# Mutating an antibody Fv against the Emalynvirus tail terminator

Target, the Emalynvirus tail terminator (possibly one domain of it): MIGLLRELNPGLSVSQDRPKSRPQSFIVVDLVGGSEDVTGTLTEPVFAIQCYATNTGDAESLCGLVLAQCKSSQFTLHGDVQFRGWRTESIPYPFPDPLVADRRRWQFTGAFGISNRKKG

Starting Fv, with heavy (H:) and light (L:) chains each numbered sequentially and target residues left unprefixed: VH: QVQLVQSGAEVKKPGSSVKVSCKASGGTISNYYVSWVRQAPGQGLEWMGGIIPSGDYTNYAQKFQGRVTITADESTSTAYMELSSLRSEDTAVYYCARGPRGGTYLGFWGQGTLVTVSS VL: DIQMTQSPSSLSASVGDRVTITCRASQSIQSSLNWYQQKPGKAPKLLIYAASRLQSGVPSRFSGSGSGTDFTLTISSLQPEDFATYYCQQKYPLSFTFGQGTKVEIK

Predicted complex (target, then binder):
């Protein structure tokens, strides 16, 4: 997920943790769950995608764009990872970060079907 | 090699609408960010908005909000831009451009469509 | 919206000269800056994306640098085919805005 979103947003910070030097806008990606097939390969990870901006309209719109990037990446290959179907678990909603008072945060969640070079 | 082929030049009266088409050949638009950019004679480039068809996503520049509608037909690989309530200052060449689904840059451009608004 | 200011608005140079064009954003855009070349009567052509990454098929005499608010396009040795107008363009995080353009004329 992070590698895909970094490729799609090369001028924007995309990471698992908030950047130490906070830019005006950035994306945080959490793996919040997932399912495995009978071979133990993770096949449907569930992500929470958090979009930060200096105002609520930009944070909401950034979430909308990143959600569209997820939807439009279905059935594409990035590195050794084949992305399959996307399923939106929650549409973007405001999700304030109490530890970051000078930014607005919106979040969406979804699951991506994946397969990789490892054959099961 | 993807080519973006736009509809032909148009002459319009003030107050009317224009709809410009942009067809991708040798490729698709479904999972790409397709933008519309115009250029008035002797002037710079001005982004109007864009669409990611398979992402169900559109975004419009504030200046054009309420006057521009961007749509796509994935089955024909064609994007459309409709500009309403035309004025003489809307006289411009209108370009479509395809970029990656991240929407970071505009890698392939159509040939442009001249729209002239005159009374 | 983020405003992009290019300088100079025009310049004249000789073949072989090193040419530098600057672009300033009204607020930090990190590295979300692209450069385009446009010749008269033609659509723009992408040269540089993400401030410094050269697009495939673009000659290596073109280079980009900068981050934050200040960005530079450099042509290390100007060629006759480089006579054109150059635009910077930002997308951070969502809005697309172009600079006013810099016309490069050959003496």
């Amino acid at each position: 997920m992070i590698g895909l979103l970094r490729e799609l947003n090369p001028g924007l910070s995309v990471s698992q943790d908030r950047p130490k030097s906070r830019p005006q806008s950035f994306i945080v990606v959490d793996l919040v769950g997932g399912s495995e097939d009978v071979t133990g390969t993770l096949t449907e990870p569930v992500f929470a995608i958090q979009c930060y901006a200096t105002n609520t309209g930009d944070a909401e719109s950034l979430c909308g764009l990143v959600l569209a990037q997820c939807k439009s990446s279905q059935f594409t290959l990035h590195g050794d990872v084949q992305f399959r179907g996307w399923r939106t678990e929650s549409i973007p909603y405001p999700f304030p970060d109490p530890l970051v008072a000078d930014r607005r945060r919106w979040q969406f969640t979804g699951a991506f079907g994946i397969s990789n070079r490892k054959k099961g | 090699q993807v080519q973006l082929v736009q509809s032909g030049a148009e002459v319009k009266k003030p107050g009317s609408s224009v709809k410009v088409s942009c067809k991708a050949s040798g490729g698709t638009i479904s999972n790409y960010y397709v933008s519309w950019v115009r250029q008035a004679p002797g002037q710079g480039l001005e982004w109007m908005g864009g669409i990611i068809p398979s992402g169900d996503y559109t975004n419009y520049a504030q200046k054009f909000q309420g006057r521009v509608t961007i749509t796509a037909d994935e089955s024909t690989s064609t994007a459309y831009m409709e500009l309403s309530s035309l004025r003489s200052e809307d006289t411009a060449v209108y370009y479509c451009a395809r970029g990656p689904r991240g929407g970071t840059y505009l890698g392939f451009w159509g040939q442009g469509t001249l729209v002239t608004v005159s009374s | 919206d983020i405003q992009m200011t290019q300088s100079p608005s025009s310049l004249s140079a000789s073949v072989g000269d090193r040419v530098t064009i600057t672009c300033r954003a009204s607020q930090s855009i990190q590295s979300s800056l692209n450069w385009y070349q446009q010749k008269p009567g033609k659509a723009p052509k992408l040269l540089i994306y993400a401030a410094s990454r050269l697009q495939s098929g673009v000659p290596s005499r073109f280079s980009g640098s900068g981050s934050g608010t200040d960005f530079t396009l450099t042509i290390s040795s100007l060629q006759p085919e480089d006579f054109a107008t150059y635009y910077c363009q930002q997308k951070y995080p969502l809005s697309f805005t172009f600079g006013q353009g810099t016309k490069v004329e050959i003496k």

All structures and outcomes here came from prediction rather than measurement, and real binding may differ.

## 1. H:Ser54→Ala, L:Gln30→Gly, L:Pro93→Asn, L:Leu94→Thr

This mutant was predicted to bind far worse than the starting design. It had no reliable pose, leaving only the old contacts as evidence. In CDR-L3, L:Pro93 had rested on Ser25 and Leu62, and L:Leu94 on the helical Ser61, Leu62 and Leu65. L:Gln30 in CDR-L1 had met Pro23, while H:Ser54 in CDR-H2 was marginal. Polar replacements probably suited the target's leucines poorly.

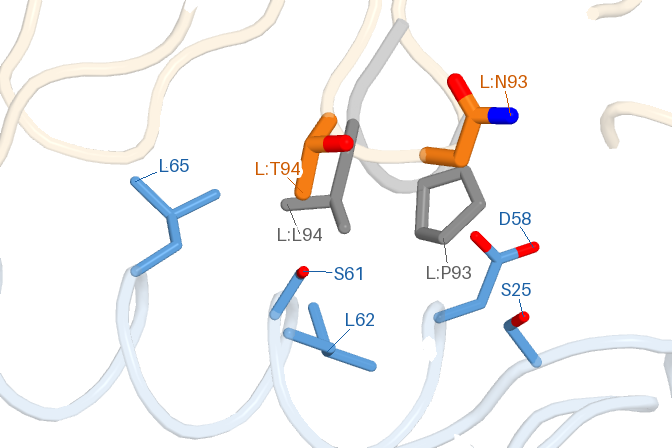
L:Leu94→Thr and L:Pro93→Asn overlaid on the earlier pose near Ser25, Leu62 and Leu65, with old side chains gray, new ones orange and target residues blue. The close-ups each come from a single predicted structure, whose polar contacts are dashed; the text follows the consensus of the predictions, so the two can differ.

## 2. H:Gly102→Thr, L:Ser28→Arg, L:Tyr92→Asn

These mutations were expected to hurt badly, and the complex could not be modelled with confidence. H:Gly102 in CDR-H3 had hydrogen-bonded to Gln69 through its backbone, an approach that a side chain might obstruct. L:Tyr92 in CDR-L3 had covered Leu12 and Ser25 and bonded to the backbone of Gln24 and Ser25, a reach asparagine lacks. L:Ser28 had only grazed Gln24.

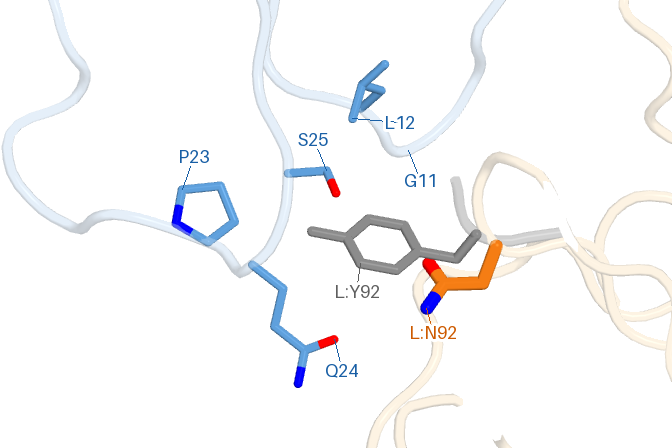
L:Tyr92→Asn beside Leu12, Gln24 and Ser25.

## 3. L:Gln30→Asp, L:Lys91→Thr, L:Leu94→Ser

Predicted binding was far worse, with no dependable pose. L:Lys91 in CDR-L3 had hardly met the target, so likelier causes were shortening L:Gln30 against Pro23 and replacing L:Leu94 with a small polar residue beside Leu62 and Leu65. The starting design remained the running best.

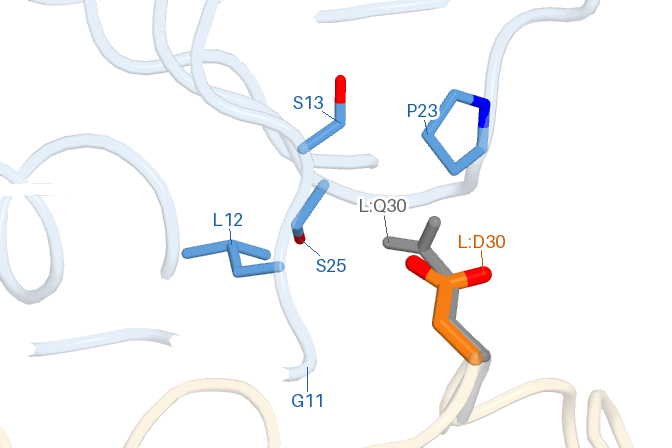
L:Gln30→Asp overlaid on the earlier pose near Gly11, Ser13 and Pro23.

## 4. H:Ile52→Met, H:Tyr57→Trp, L:Pro93→Gly

The mutant was predicted to bind better and became the running best. In CDR-H2, H:Ile52 had only skimmed the target helix, whereas the longer, flexible methionine lay against Ala68 and Gln69. H:Trp57 kept tyrosine's packing on Gly64 and Leu65, gave up Ala68 and added a hydrogen bond to the Ser61 backbone. Since Gly64 has no side chain, the helix there plausibly welcomed a broad ring.

L:Gly93 lost proline's contacts, and the H:Asp56 salt bridge to Lys71 disappeared. H:Ser54 gained a bond to the Ala68 backbone, and H:Arg101 traded its Ser73 bond and Ser72 packing for a Gln74 backbone bond and Thr76 packing. Closer fit along the helix may have outweighed the losses.

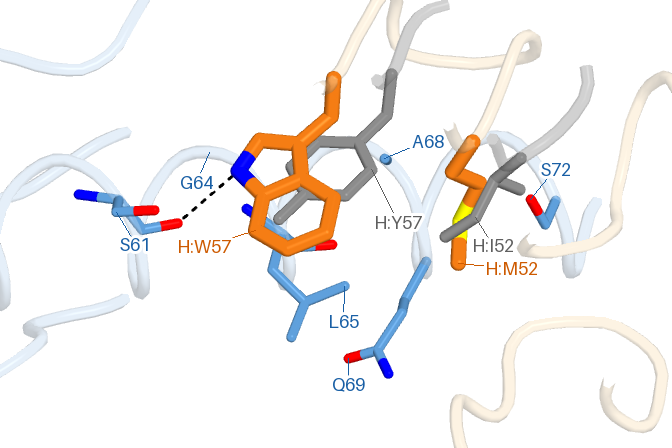
H:Tyr57→Trp and H:Ile52→Met against Ser61, Gly64, Leu65, Ala68 and Gln69.

## 5. L:Gln30→Thr, L:Lys91→Val, L:Tyr92→Thr

Together these were expected to hurt. L:Thr30 kept the Pro23 contact and added a hydrogen bond to the Gly11 backbone, while L:Val91, like the lysine, made no lasting contact. L:Thr92, however, lost all of tyrosine's packing and bonding, which probably outweighed that gain. The H:Ser54 bond to Ala68 also vanished.

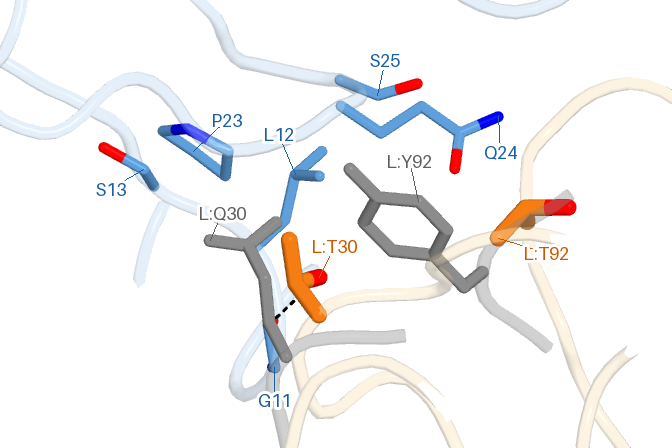
L:Gln30→Thr and L:Tyr92→Thr near Gly11, Leu12, Pro23 and Ser25.

## 6. H:Asn31→Ser, L:Tyr49→Arg

This pair was predicted to bind worse than the running best. H:Ser31 in CDR-H1 still touched Ser72, and the framework residue L:Arg49 still met Pro10, as their predecessors had. L:Leu94 even regained packing on Leu65, so the contacts did not explain the decline.

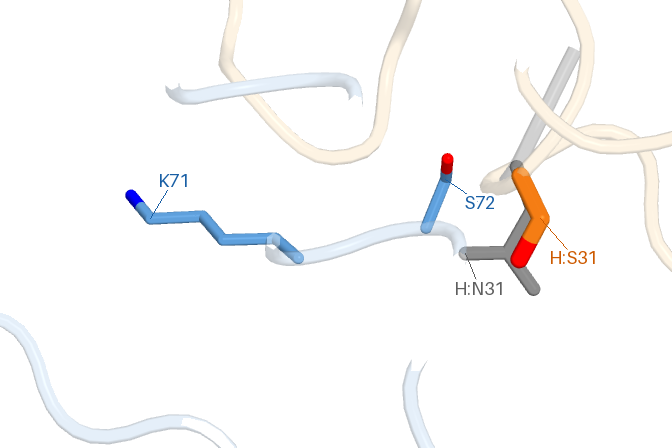
H:Asn31→Ser beside Lys71 and Ser72.

## 7. H:Gly55→Leu, L:Tyr92→Arg

The mutant was expected to bind much worse and had no trustworthy pose. H:Gly55 in CDR-H2 had only brushed Ala68 and Lys71, but leucine may have strained a loop shaped around glycine. Arginine offered length at L:92 without the aromatic ring that had covered Leu12.

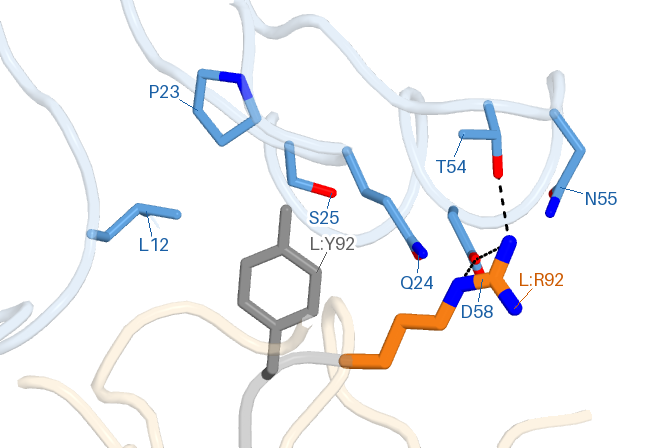
L:Tyr92→Arg near Leu12, Gln24, Ser25 and Asp58.

## 8. L:Ile29→Leu, L:Leu94→Glu

These mutations were predicted to hurt greatly, leaving the pose uncertain. L:Ile29 in CDR-L1 had scarcely touched Gly11, and its replacement was conservative. L:Leu94 had packed against Ser61 and Leu62, so glutamate would have brought a charge to a partly hydrophobic patch near the acidic Asp58, the more plausible problem.

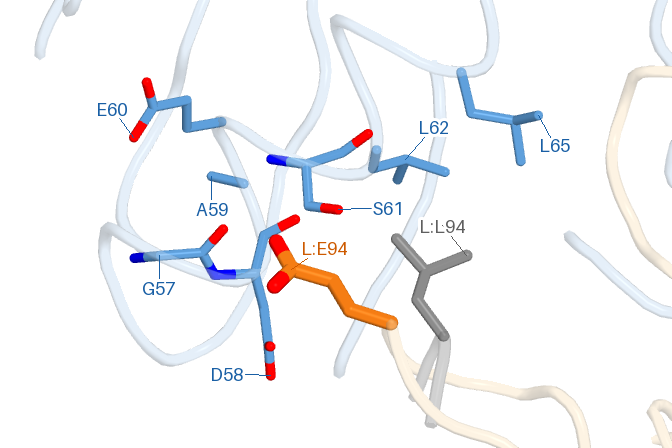
L:Leu94→Glu overlaid on the earlier pose near Asp58, Ser61 and Leu62.

## 9. H:Gly103→Ser, L:Gln30→Arg

Better binding was predicted, and both mutations passed into the running best. L:Arg30 kept glutamine's contact with Pro23, extended across Gly11 and Ser13, and hydrogen-bonded to the Gly11 backbone. A long side chain tipped with hydrogen-bond donors suits a loop with exposed carbonyls. L:Ser32 shifted its bond from the backbone of Gly11 to that of Pro10. H:Ser103 in CDR-H3 grazed Leu8 just as glycine had, so arginine seemed the likelier contributor, though it was not tested alone.

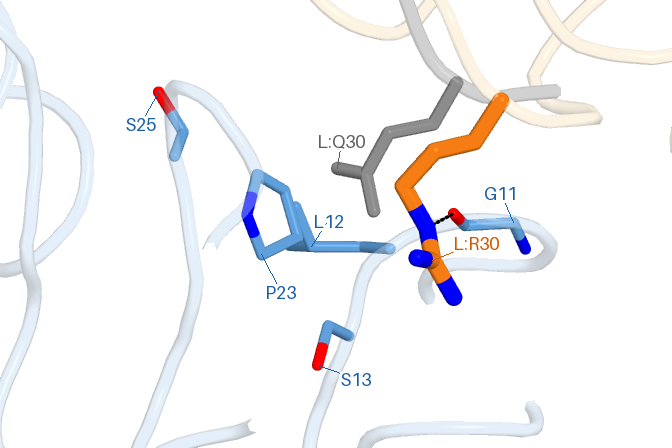
L:Gln30→Arg against Gly11, Ser13 and Pro23.

## 10. H:Gly102→Ile, L:Gln27→His, L:Ser31→Asn, L:Ala50→Leu

This combination was expected to bind far worse, and no convincing pose emerged. H:Gly102 had bonded to Gln69 and L:Ala50 in CDR-L2 had sat against Pro10, so larger side chains may have crowded both sites. In CDR-L1, histidine might also have disrupted the L:Gln27 bond to Gln24, while L:Ser31 had made little contact.

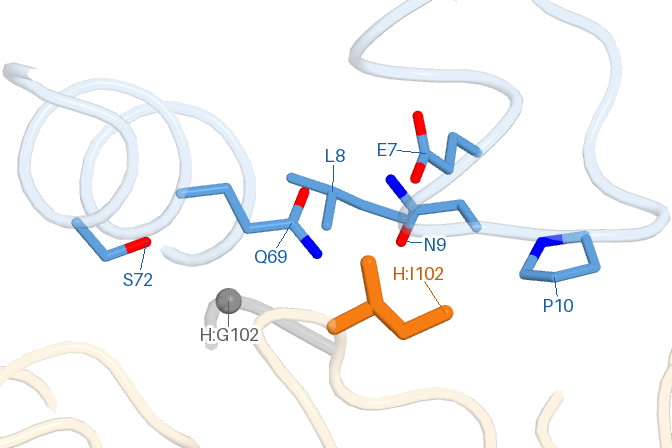
H:Gly102→Ile overlaid on the earlier pose near Leu8, Pro10 and Gln69.

## 11. H:Met52→Gln, H:Gly102→Asn, L:Ser32→Met

A large loss of binding was predicted, without a reliable pose. Glutamine made the H:52 side chain facing Ala68 and Gln69 more polar, and methionine removed the L:Ser32 hydroxyl that could bond to the Pro10 backbone. Polar asparagine at H:102 did not avoid the outcome seen with threonine and isoleucine, hinting that space mattered there more than polarity.

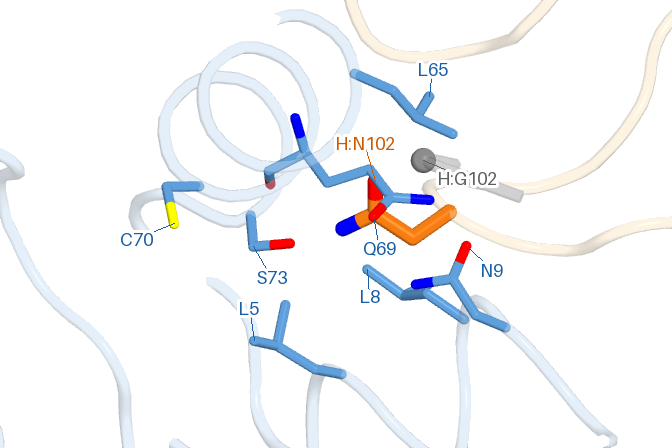
H:Gly102→Asn overlaid on the earlier pose near Leu8, Asn9 and Gln69.

## 12. H:Thr104→Asn, L:Tyr92→Ile

The pair was expected to hurt severely. In CDR-H3, H:Thr104 had packed on Leu65, but asparagine only skimmed Leu8 and Asn9. L:Ile92 touched Gly11 yet lost tyrosine's hold on Leu12, Gln24 and Ser25, suggesting that hydrophobicity alone was insufficient there. A new contact between L:Leu94 and Asp58 did not compensate.

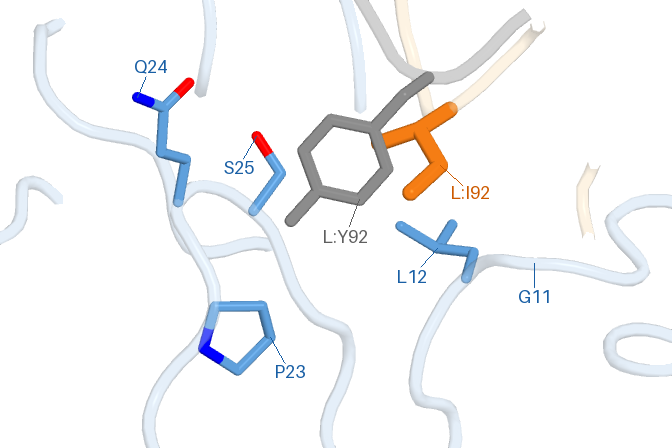
L:Tyr92→Ile beside Gly11, Leu12, Gln24 and Ser25.

## 13. H:Thr58→Glu, H:Thr104→Val, H:Tyr105→Thr, L:Lys91→Ile

This mutant was predicted to bind better, and it became the running best. Neither H:58 in CDR-H2 nor H:105 in CDR-H3 held the target before or after. H:Val104 touched Leu65 less than threonine had, and L:Ile91 only brushed Pro10. H:Ser54 lost its packing on Ser72, and L:Tyr92 its bond to Gln24. The contacts did not account for the gain, which may have come from better packing within the antibody.

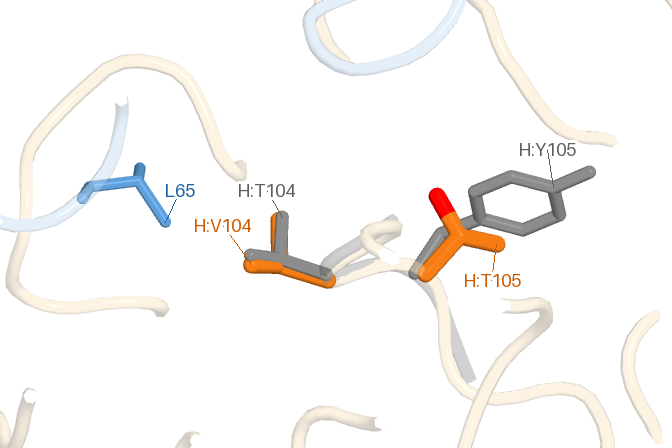
H:Thr104→Val and H:Tyr105→Thr, shown with Leu65.

## 14. H:Ser54→Asp, H:Gly55→Arg, H:Ser103→Tyr, L:Tyr92→Arg

These mutations were expected to bind far worse as a set, with no credible pose, and were not kept. The heavy-chain positions had only grazed the target, H:54 and H:55 near Ala68 and Lys71 and H:103 near Leu8, but added charge or bulk may have disturbed their loops. L:Arg92 also removed the tyrosine that had covered Leu12 and bonded to Ser25.

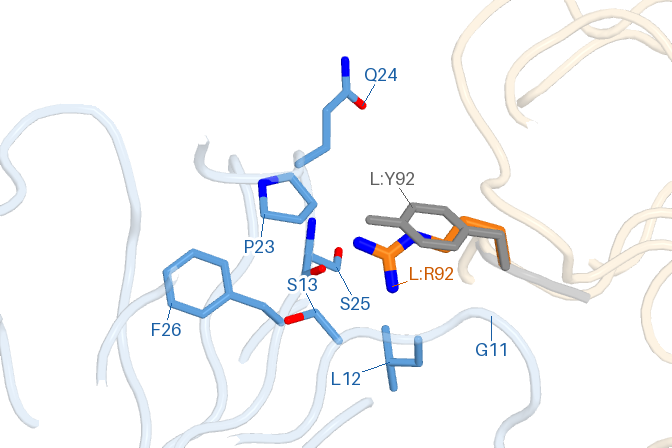
L:Tyr92→Arg overlaid on the earlier pose near Leu12, Gln24 and Ser25.

## The final design and what the target favored

Mutant 13, which also carried the mutations of mutants 4 and 9, was the best overall. It was predicted to bind far better than the start, with a confidently modelled interface.

Final sequence: VH: QVQLVQSGAEVKKPGSSVKVSCKASGGTISNYYVSWVRQAPGQGLEWMGGIMPSGDWENYAQKFQGRVTITADESTSTAYMELSSLRSEDTAVYYCARGPRGSVTLGFWGQGTLVTVSS VL: DIQMTQSPSSLSASVGDRVTITCRASQSIRSSLNWYQQKPGKAPKLLIYAASRLQSGVPSRFSGSGSGTDFTLTISSLQPEDFATYYCQQIYGLSFTFGQGTKVEIK

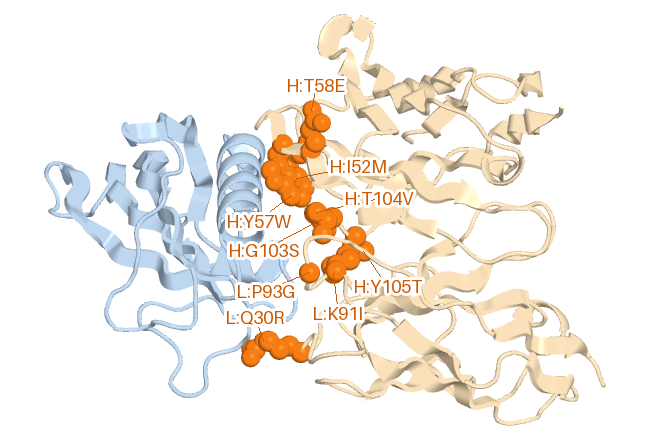
The final complex, with the target pale blue, the binder pale orange and side chains that differ from the start as orange spheres.

Because mutations always came in groups, each preference below is an inference. Along the helix from Asp58 to Ser72, the predictions favored mostly hydrophobic side chains: leucine at L:94 against Ser61 and Leu62, tryptophan at H:57 over Gly64 and Leu65 with hydrogen bonds to Ser61, and methionine at H:52 on Ala68. Further along, H:Gly102 bonded to Gln69, H:Asn31 rested on Ser72, and H:Arg101 reached the backbone of Ser72 and Gln74.

On the target's loops, the predictions favored side chains that both packed and bonded to backbone: tyrosine at L:92 for Leu12 and Ser25, and arginine at L:30 for Gly11, Ser13 and Pro23. Small residues, L:Ser32 and L:Ala50, suited Pro10, while L:Gln27 bonded to Gln24.

The changes to avoid, each accompanied by worse predicted binding whenever tried, were replacing L:Tyr92, making L:94 polar or charged, and adding a side chain at H:Gly102 or H:Gly55.